# Side-chain requirements of a nanobody against SdhE

The site on the FAD assembly factor SdhE, from a Gammaproteobacteria bacterium, posed a mixed chemical problem. Its helices set hydrophobic side chains beside charged and polar ones, next to glycine-rich loops. A binder had to cover the nonpolar surface without burying polar groups unpaired.

Target sequence: MAGTGSAGAAAEAQAGSPGGAGLDPEGRRLLWRCRRGMKELDVLLERFAREHLALASSEQRRTFDRFLDLPDPLLADYLLGQVTPPEPELARLACRISGRLPGGMI

Starting nanobody (VHH) sequence: QVQLVESGGGSVQAGGSLRLSCAASGKNVRLLAMGWFRQAPGKEREGVAALELVWENTYYADSVKGRFTVSLDNAKNTVYLQMNSLKPEDTALYYCAALSRPSTELLSPGAYDYWGQGTQVTVSA

Computed backbone of the complex, before any changes:
Amino acid sequence: MAGTGSAGAAAEAQAGSPGGAGLDPEGRRLLWRCRRGMKELDVLLERFAREHLALASSEQRRTFDRFLDLPDPLLADYLLGQVTPPEPELARLACRISGRLPGGMI
Amino acid sequence: QVQLVESGGGSVQAGGSLRLSCAASGKNVRLLAMGWFRQAPGKEREGVAALELVWENTYYADSVKGRFTVSLDNAKNTVYLQMNSLKPEDTALYYCAALSRPSTELLSPGAYDYWGQGTQVTVSA
Repeated sequence: MAGTGSAGAAAEAQAGSPGGAGLDPEGRRLLWRCRRGMKELDVLLERFAREHLALASSEQRRTFDRFLDLPDPLLADYLLGQVTPPEPELARLACRISGRLPGGMI
Repeated sequence: QVQLVESGGGSVQAGGSLRLSCAASGKNVRLLAMGWFRQAPGKEREGVAALELVWENTYYADSVKGRFTVSLDNAKNTVYLQMNSLKPEDTALYYCAALSRPSTELLSPGAYDYWGQGTQVTVSA
């Protein structure tokens, strides 16, 4: 059976790629949770997860998981509507996810 | 494009301290991490310290752990490297660098997109 190429590509991608830690079962679960069915939320959450979850500590991942437990209308308020979560860790996370404008990260 | 300007280099005796600054400026670029690198004459450029800008997690080369601290002033778009207990082996040209693509190899020079001109640090015995 000729290899499908998936094992080799996956091994190379896993061996030090930005997605290595994000491809573990927890990271994949969190990425799937980012799909809310609302286009603006999906774009922000998925980009954030793909760019930043690999470098998150276990505690930071748990905070992200808790944030994703929020109902979609509340997520929209926090990420799109300039409403600040009352819990400080979630407030910081919402700022991180809603992003900075190009150049604003500096 | 991003411009990185290092400052704070100089000469100090062993055991002394210096604080390097890296002011970042530019538009239309989303930075994910900033790092400090150094290169001594005849040696390869090596990672010293890095700060990931979203979670603010920090990373250090083993040779500087406990002596160097990287920090961020978001209001000034400036990253600092506080260097304490300096040794002659720390003598090098120090570079600030910035990363705009996802990476987990934050102490690798090859991961970084933007570089400063460097600032000299000289530690005498």

All structures and outcomes were computed rather than measured, with each effect judged by comparing predicted interfaces. Residues are numbered sequentially along each chain, not by an antibody scheme.

In the starting model, the binder's CDR2 lay against target Phe48, His52, Leu55 and their neighbours. CDR1 reached target Glu51, His52 and the C-terminal tail, while CDR3 touched target Glu51, Ala54 and Leu55. Each variant was made by mutating the binder of the best design so far.

Variant 1. V54L lengthened the binder's Val54, a CDR2 residue that lay against target Phe48, His52 and Arg96 and formed a backbone hydrogen bond to that arginine. After V54L, the predicted affinity for the target was lower, and the starting design was retained. Leucine kept the same partners, while binder Leu31, Met34 and Leu53 gained contact with target Met105 and binder Leu32 lost target His52. The larger side chain may have changed how the neighbouring CDR1 sat.

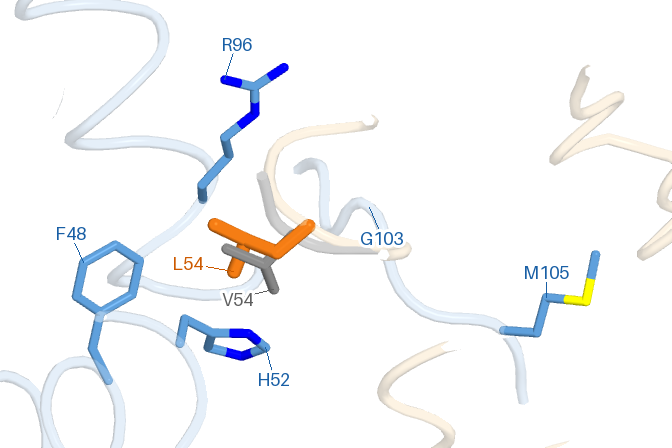
V54L, with the old side chain in gray, the new one in orange, and target residues including Phe48, His52 and Arg96 in blue. In every panel, a dashed line is a polar contact in that particular model; only those that persist from model to model count as bonds in the text.

Variant 2. N57R, S103M and L106H were made together. In CDR2, Asn57 had hydrogen-bonded to target Gln60 and the backbone of target Leu55, a residue that CDR3 covered with Leu106 and grazed with Ser103. In this variant, predicted recognition of the target was far poorer, and the mutations were discarded. No reliable pose emerged. Disturbing both polar and nonpolar contacts around that leucine was a plausible cause, but no single mutation could be blamed.

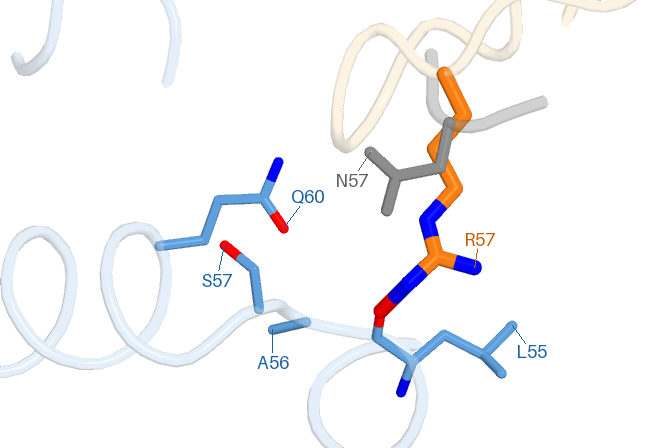
N57R beside target Leu55, Ala56, Ser57 and Gln60.

Variant 3. E52D and V54L in CDR2 were combined with L107F in CDR3. Glu52 had rested on target Leu55 and Val54 on target Phe48, His52 and Arg96, while Leu107 had no consistent partner. The computed verdict was improved binding, and all three were carried forward. Asp52 stayed on target Leu55, Leu54 added target Gly103, and Phe107 made no lasting contact. Binder Leu31 and Leu53 also reached target Met105. Since V54L alone had been unfavourable, one or both companions probably made the difference, though the contacts did not show how.

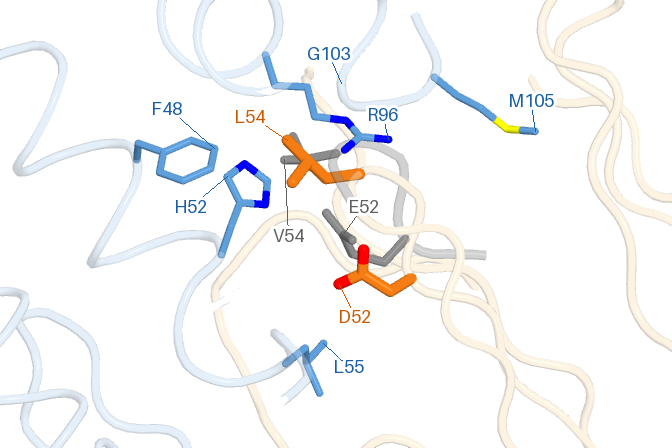
V54L and E52D with target Phe48, His52, Leu55 and Arg96.

Variant 4. L31T put a smaller, polar residue in CDR1, where Leu31 had touched target Met105 and Ile106 and shared a backbone hydrogen bond with the methionine. After L31T, the modelled affinity was about the same, and the mutation was not adopted. The pose shifted, and Thr31 only brushed target Ile106. Either these tail contacts contributed little or the new pose compensated for them.

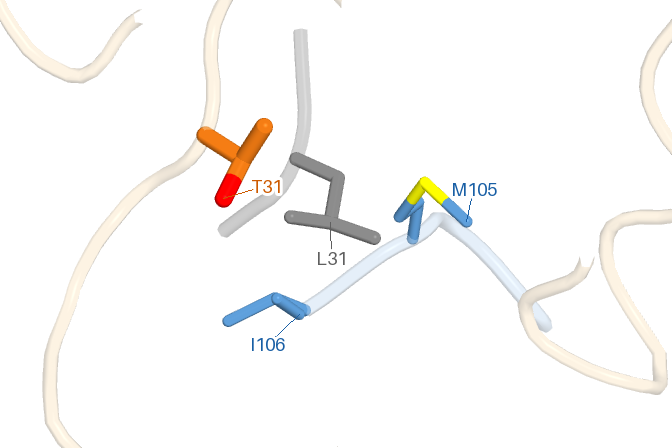
L31T near target Met105 and Ile106.

Variant 5. G26E in CDR1 accompanied L54Y. Gly26 had scarcely reached target Ile106, whereas Leu54 sat among target Phe48, His52, Arg96 and Gly103. In this variant, recognition was predicted to be far poorer, and neither mutation was kept. In a shifted pose, Glu26 hydrogen-bonded to the backbone of target Met105 and Ile106, Tyr54 lost target Gly103, and binder Val2 lost target Ile106. The bulky phenol or the new charge may have displaced the binder, at a cost the added hydrogen bonds did not repay.

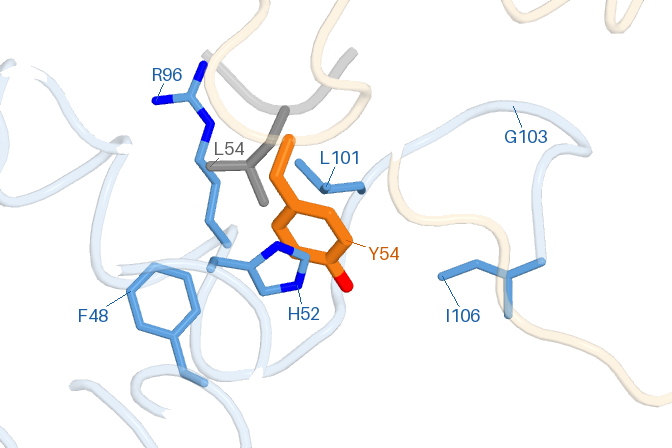
L54Y among target Phe48, His52, Arg96 and Gly103.

Variant 6. L54F alone placed an aromatic ring where Leu54 met target Phe48, His52, Arg96 and Gly103. The predicted verdict on L54F was essentially unchanged binding, so leucine stayed. Phe54 exchanged target Gly103 for Leu93. Binder Thr104 gained contact with target Leu55, but binder Tyr59 lost its hydrogen bond there, and binder Trp55 lost its packing against target His52. The gains and losses appeared to cancel.

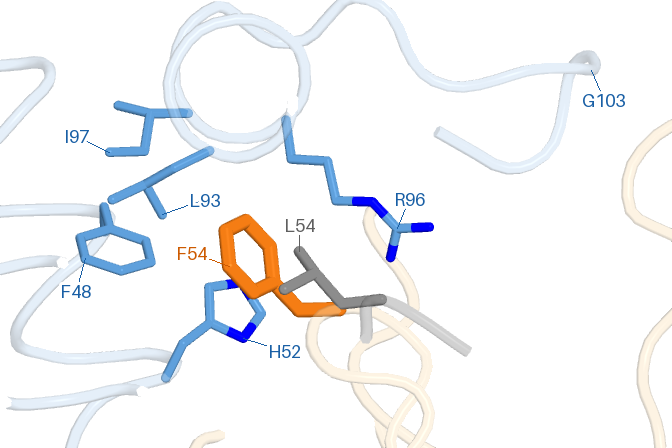
L54F with target Phe48, His52, Leu93 and Arg96.

Variant 7. A33V enlarged Ala33, a CDR1 residue with no persistent target contact. After A33V, the predicted affinity was higher, and this became the best design so far. Val33 made only glancing contact with target Leu55, too little to explain the gain. Its branched side chain may instead have steadied the binding loops.

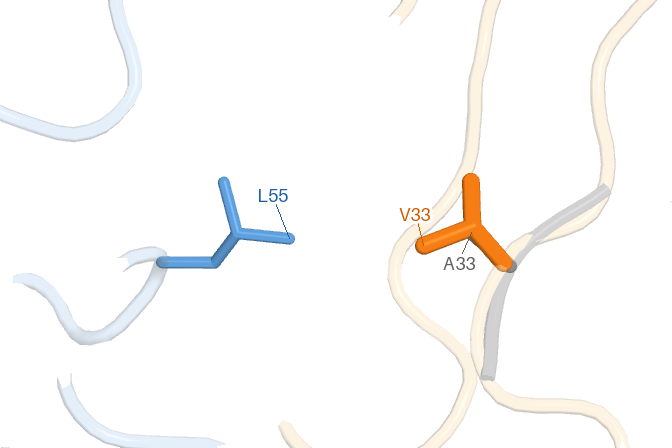
A33V beside target Leu55.

Variant 8. L31Y and L53G changed two leucines facing the target's tail: Leu31 had touched target Met105 and Ile106, and Leu53 in CDR2 had touched the same methionine. In this variant, modelled recognition was far poorer, and both leucines were retained. The binder could not be placed with confidence. Tyrosine may have crowded the tail, or glycine may have removed packing and loosened CDR2.

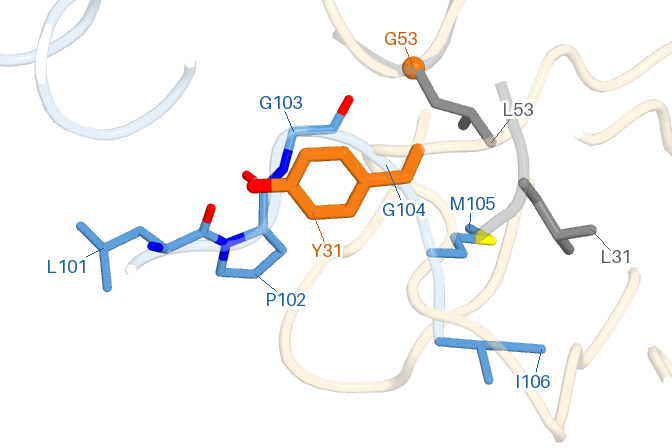
L31Y and L53G, laid onto the earlier design's pose, with target residues Leu101 through Ile106.

Variant 9. Y59R replaced Tyr59 in CDR2, which had contacted target Gly5 and hydrogen-bonded to the backbone of target Leu55. The verdict on Y59R was little change in predicted binding, and tyrosine remained. Arg59 only skimmed target Leu55, while binder Asn74 gained contact with target Pro102. The tyrosine's interactions therefore seemed replaceable.

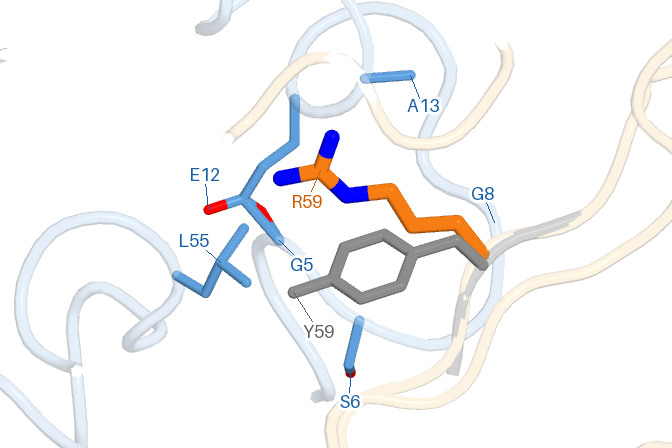
Y59R, with the old binder laid onto the new pose, near target Gly5, Ser6, Glu12 and Leu55.

Variant 10. L32Y and M34V altered CDR1, where Leu32 had only grazed target His52 and Met34 had leaned on target Met105. In this variant, predicted recognition was better, and both mutations were carried forward. Tyr32 lay against target Glu51 and His52 and hydrogen-bonded to the glutamate. Val34 largely withdrew from the methionine, and binder Trp55 gained target Leu55. A ring bearing a hydroxyl plausibly suited this polar patch, although the variant did not separate the two mutations.

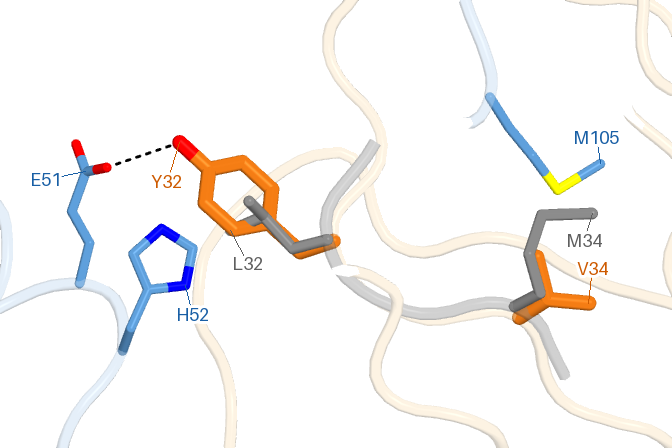
L32Y and M34V with target Glu51, His52 and Met105.

Variant 11. G26T and R30I in CDR1 were joined by P102V in CDR3. Gly26 had brushed target Ile106, Arg30 had formed a salt bridge with target Glu51 and a hydrogen bond with target His52, and binder Pro102 had rested against that glutamate. The computed verdict was greatly reduced binding, and the set was dropped. There was no dependable pose to inspect. Removing the glutamate's charged partner was one possible cause, as was reshaping the loops by replacing glycine and proline.

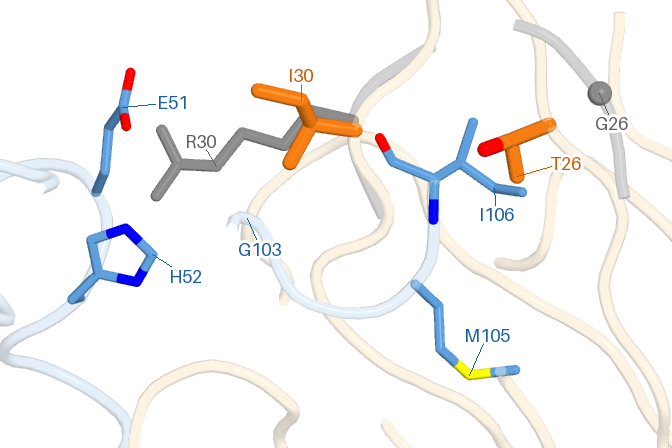
R30I and G26T, laid onto the earlier design's pose, with target Glu51, His52 and Ile106.

Variant 12. S103G removed a CDR3 side chain that had only marginal contact with target Leu55. After S103G, the expected affinity was about the same, and serine was kept. Gly103 touched that leucine just as lightly, suggesting that the serine's hydroxyl added little.

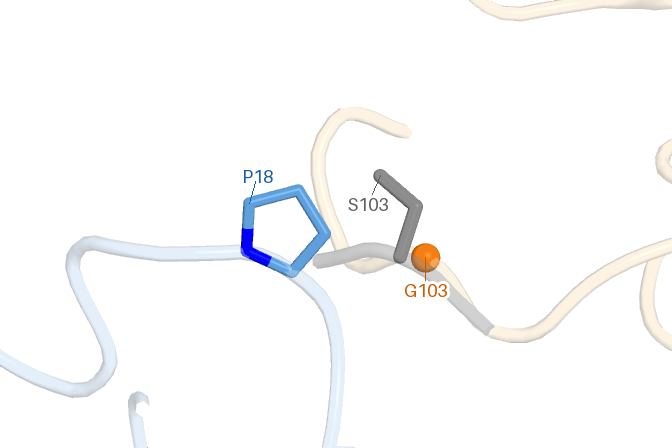
S103G with target Pro18.

Variant 13. Y32I replaced the tyrosine that lay across target Glu51 and His52 and hydrogen-bonded to the former. In the Y32I variant, computed recognition was poorer, so Tyr32 stayed. The pose moved, Ile32 retained only target His52, and binder Arg30 lost its hydrogen bond to that histidine. Hydrophobic bulk alone apparently could not replace the tyrosine's reach and hydroxyl.

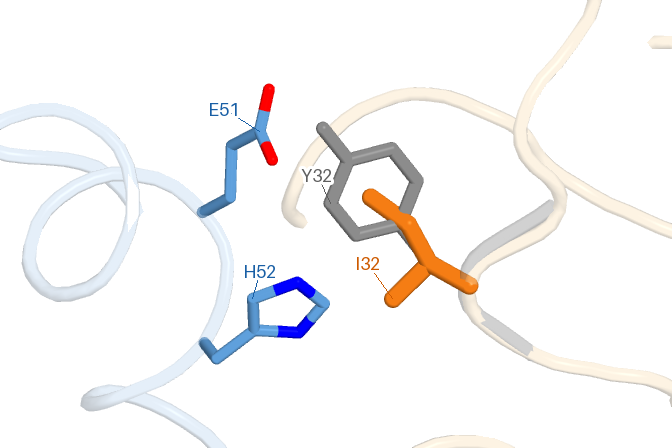
Y32I, with the old binder laid onto the new pose, beside target Glu51 and His52.

Variant 14. L53M put an unbranched side chain in place of Leu53, which had contacted target Met105. The predicted verdict on L53M was improved binding, making it the best design so far. Met53 settled against target Gly104 in a shifted pose. Binder Val29 gained a backbone-to-backbone hydrogen bond with target Ile106, which binder Val2 also touched again. Binder Arg30 gave up its bonds to target Glu51 and His52 for one to the backbone of target Pro102. Methionine's flexibility may have let the tail lie more closely along the binder, outweighing the lost salt bridge.

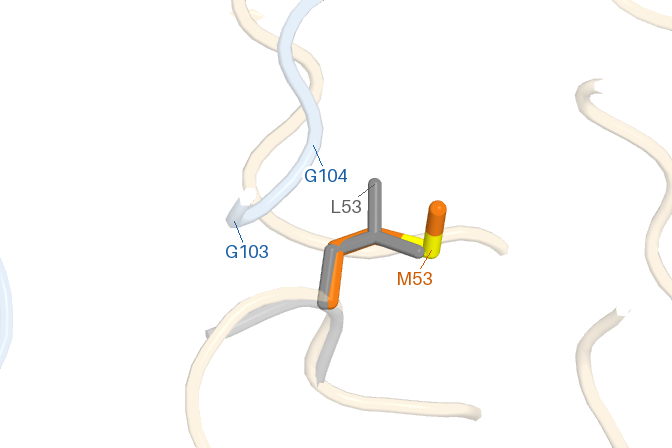
L53M, with the old binder laid onto the new pose, near target Gly103 and Gly104.

Variant 15. W55I shrank Trp55 in CDR2, which had contacted target Phe48, Leu55, Ala56, Gln60, Leu93 and Arg96 and hydrogen-bonded to the backbone of target His52. After W55I, the predicted affinity was far lower, and tryptophan was retained. The complex no longer had a well-defined pose. The indole was probably an anchor, as isoleucine could neither span the same surface nor donate a side-chain hydrogen bond.

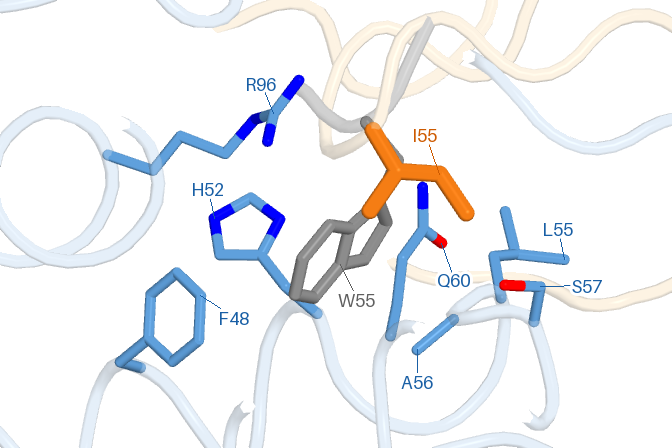
W55I, laid onto the earlier design's pose, among target Phe48, His52, Leu55, Gln60 and Arg96.

Variant 16. Y32L, D52A and N57H changed three polar residues. Tyr32 had engaged target Glu51 and His52, Asp52 had touched target Leu55, and Asn57 had bonded to that leucine's backbone and to target Gln60. In this variant, modelled recognition was far poorer, and none was adopted. Ala52 and His57 preserved the earlier contacts, with histidine adding target Ala56 and Ser57. Leu32 lost both the glutamate hydrogen bond and target His52, and binder Arg30 lost its hydrogen bonds to the tail. These losses pointed toward Y32L without clearing the other mutations.

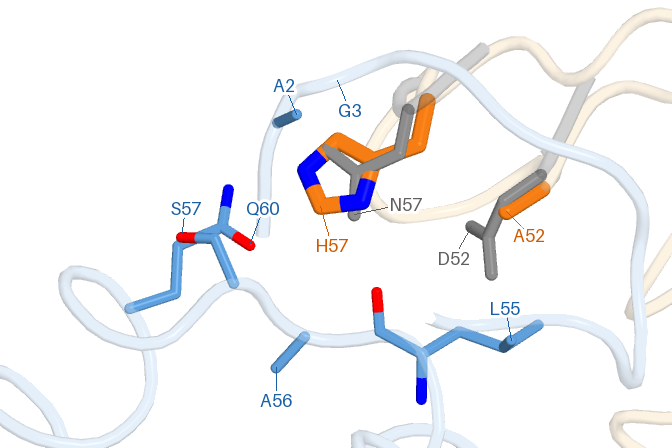
N57H and D52A with target Leu55, Ala56, Ser57 and Gln60.

Variant 17. L54F was tried again in the current background, where Leu54 still met target Phe48, His52, Arg96 and Gly103. The verdict this time was greatly reduced predicted binding, and leucine stayed. Phe54 lost target Gly103 without reaching target Leu93 as it had in variant 6, although binder Asn28 gained a backbone hydrogen bond with target Ile106. The contacts did not account for so large a drop, but the intervening mutations may have left less room for a ring.

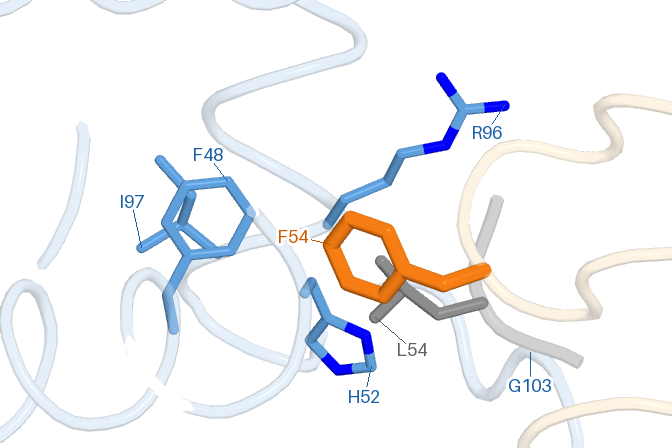
L54F with target Phe48, His52, Arg96, Ile97 and Gly103.

Variant 18. Y32G removed the side chain that covered target Glu51 and His52. After Y32G, the computed affinity was far lower, and the mutation was rejected. Gly32 had no stable partner, and binder Val29 and Arg30 lost hydrogen bonds to target Ile106 and Pro102, respectively. New contacts with target Met105 did not compensate. The tyrosine may thus have both gripped the helix and positioned CDR1 against the tail.

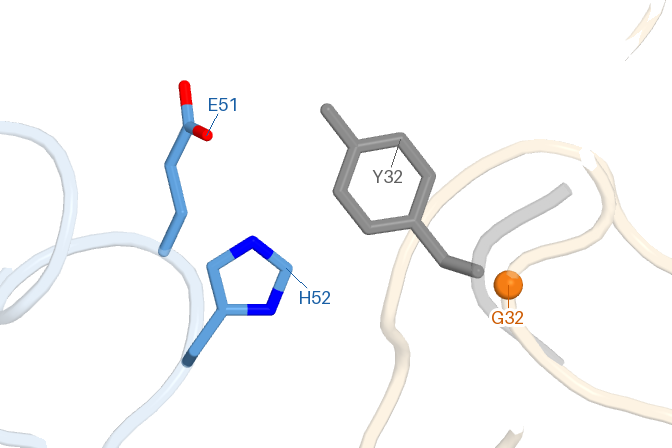
Y32G beside target Glu51 and His52.

The best design overall was variant 14, carrying L32Y, A33V, M34V, E52D, L53M, V54L and L107F. It was predicted to bind far better than the starting nanobody, and its interface was modelled with confidence.

Final sequence: QVQLVESGGGSVQAGGSLRLSCAASGKNVRLYVVGWFRQAPGKEREGVAALDMLWENTYYADSVKGRFTVSLDNAKNTVYLQMNSLKPEDTALYYCAALSRPSTELFSPGAYDYWGQGTQVTVSA

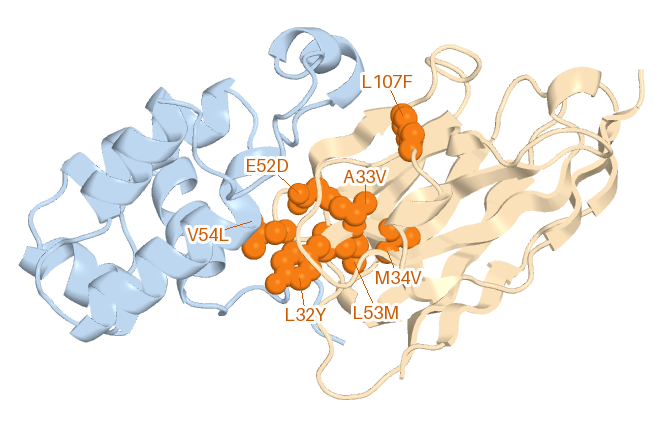
The final complex, with the target in pale blue, the binder in pale orange, and side chains that differ from the start as orange spheres.

The predictions favoured a binder built around two aromatic hydrogen-bond donors: Trp55 across the surface formed by target Phe48, Leu55 and Leu93, and Tyr32 against target Glu51 and His52. They also favoured a flexible methionine at binder position 53, beside the tail's glycines, and valine over alanine at 33. Leucine served at 54, but only entered successfully alongside Asp52 and Phe107. Binder Asn57 bonded to target Gln60, binder Leu106 covered target Leu55, and binder residues 29 to 31 hydrogen-bonded to the tail's backbone, although the separate worth of these contacts was not established.

The changes to avoid were smaller, nonaromatic residues at binder positions 32 and 55, and aromatic rings at 54, which were neutral at best. Combined mutations that removed Arg30, Asn57 or the side chain at 53 also fared badly, whereas positions 31, 59 and 103 each tolerated a single substitution. Extra contacts alone did not ensure better predicted binding, and a mutation tolerated in one background could be costly in another.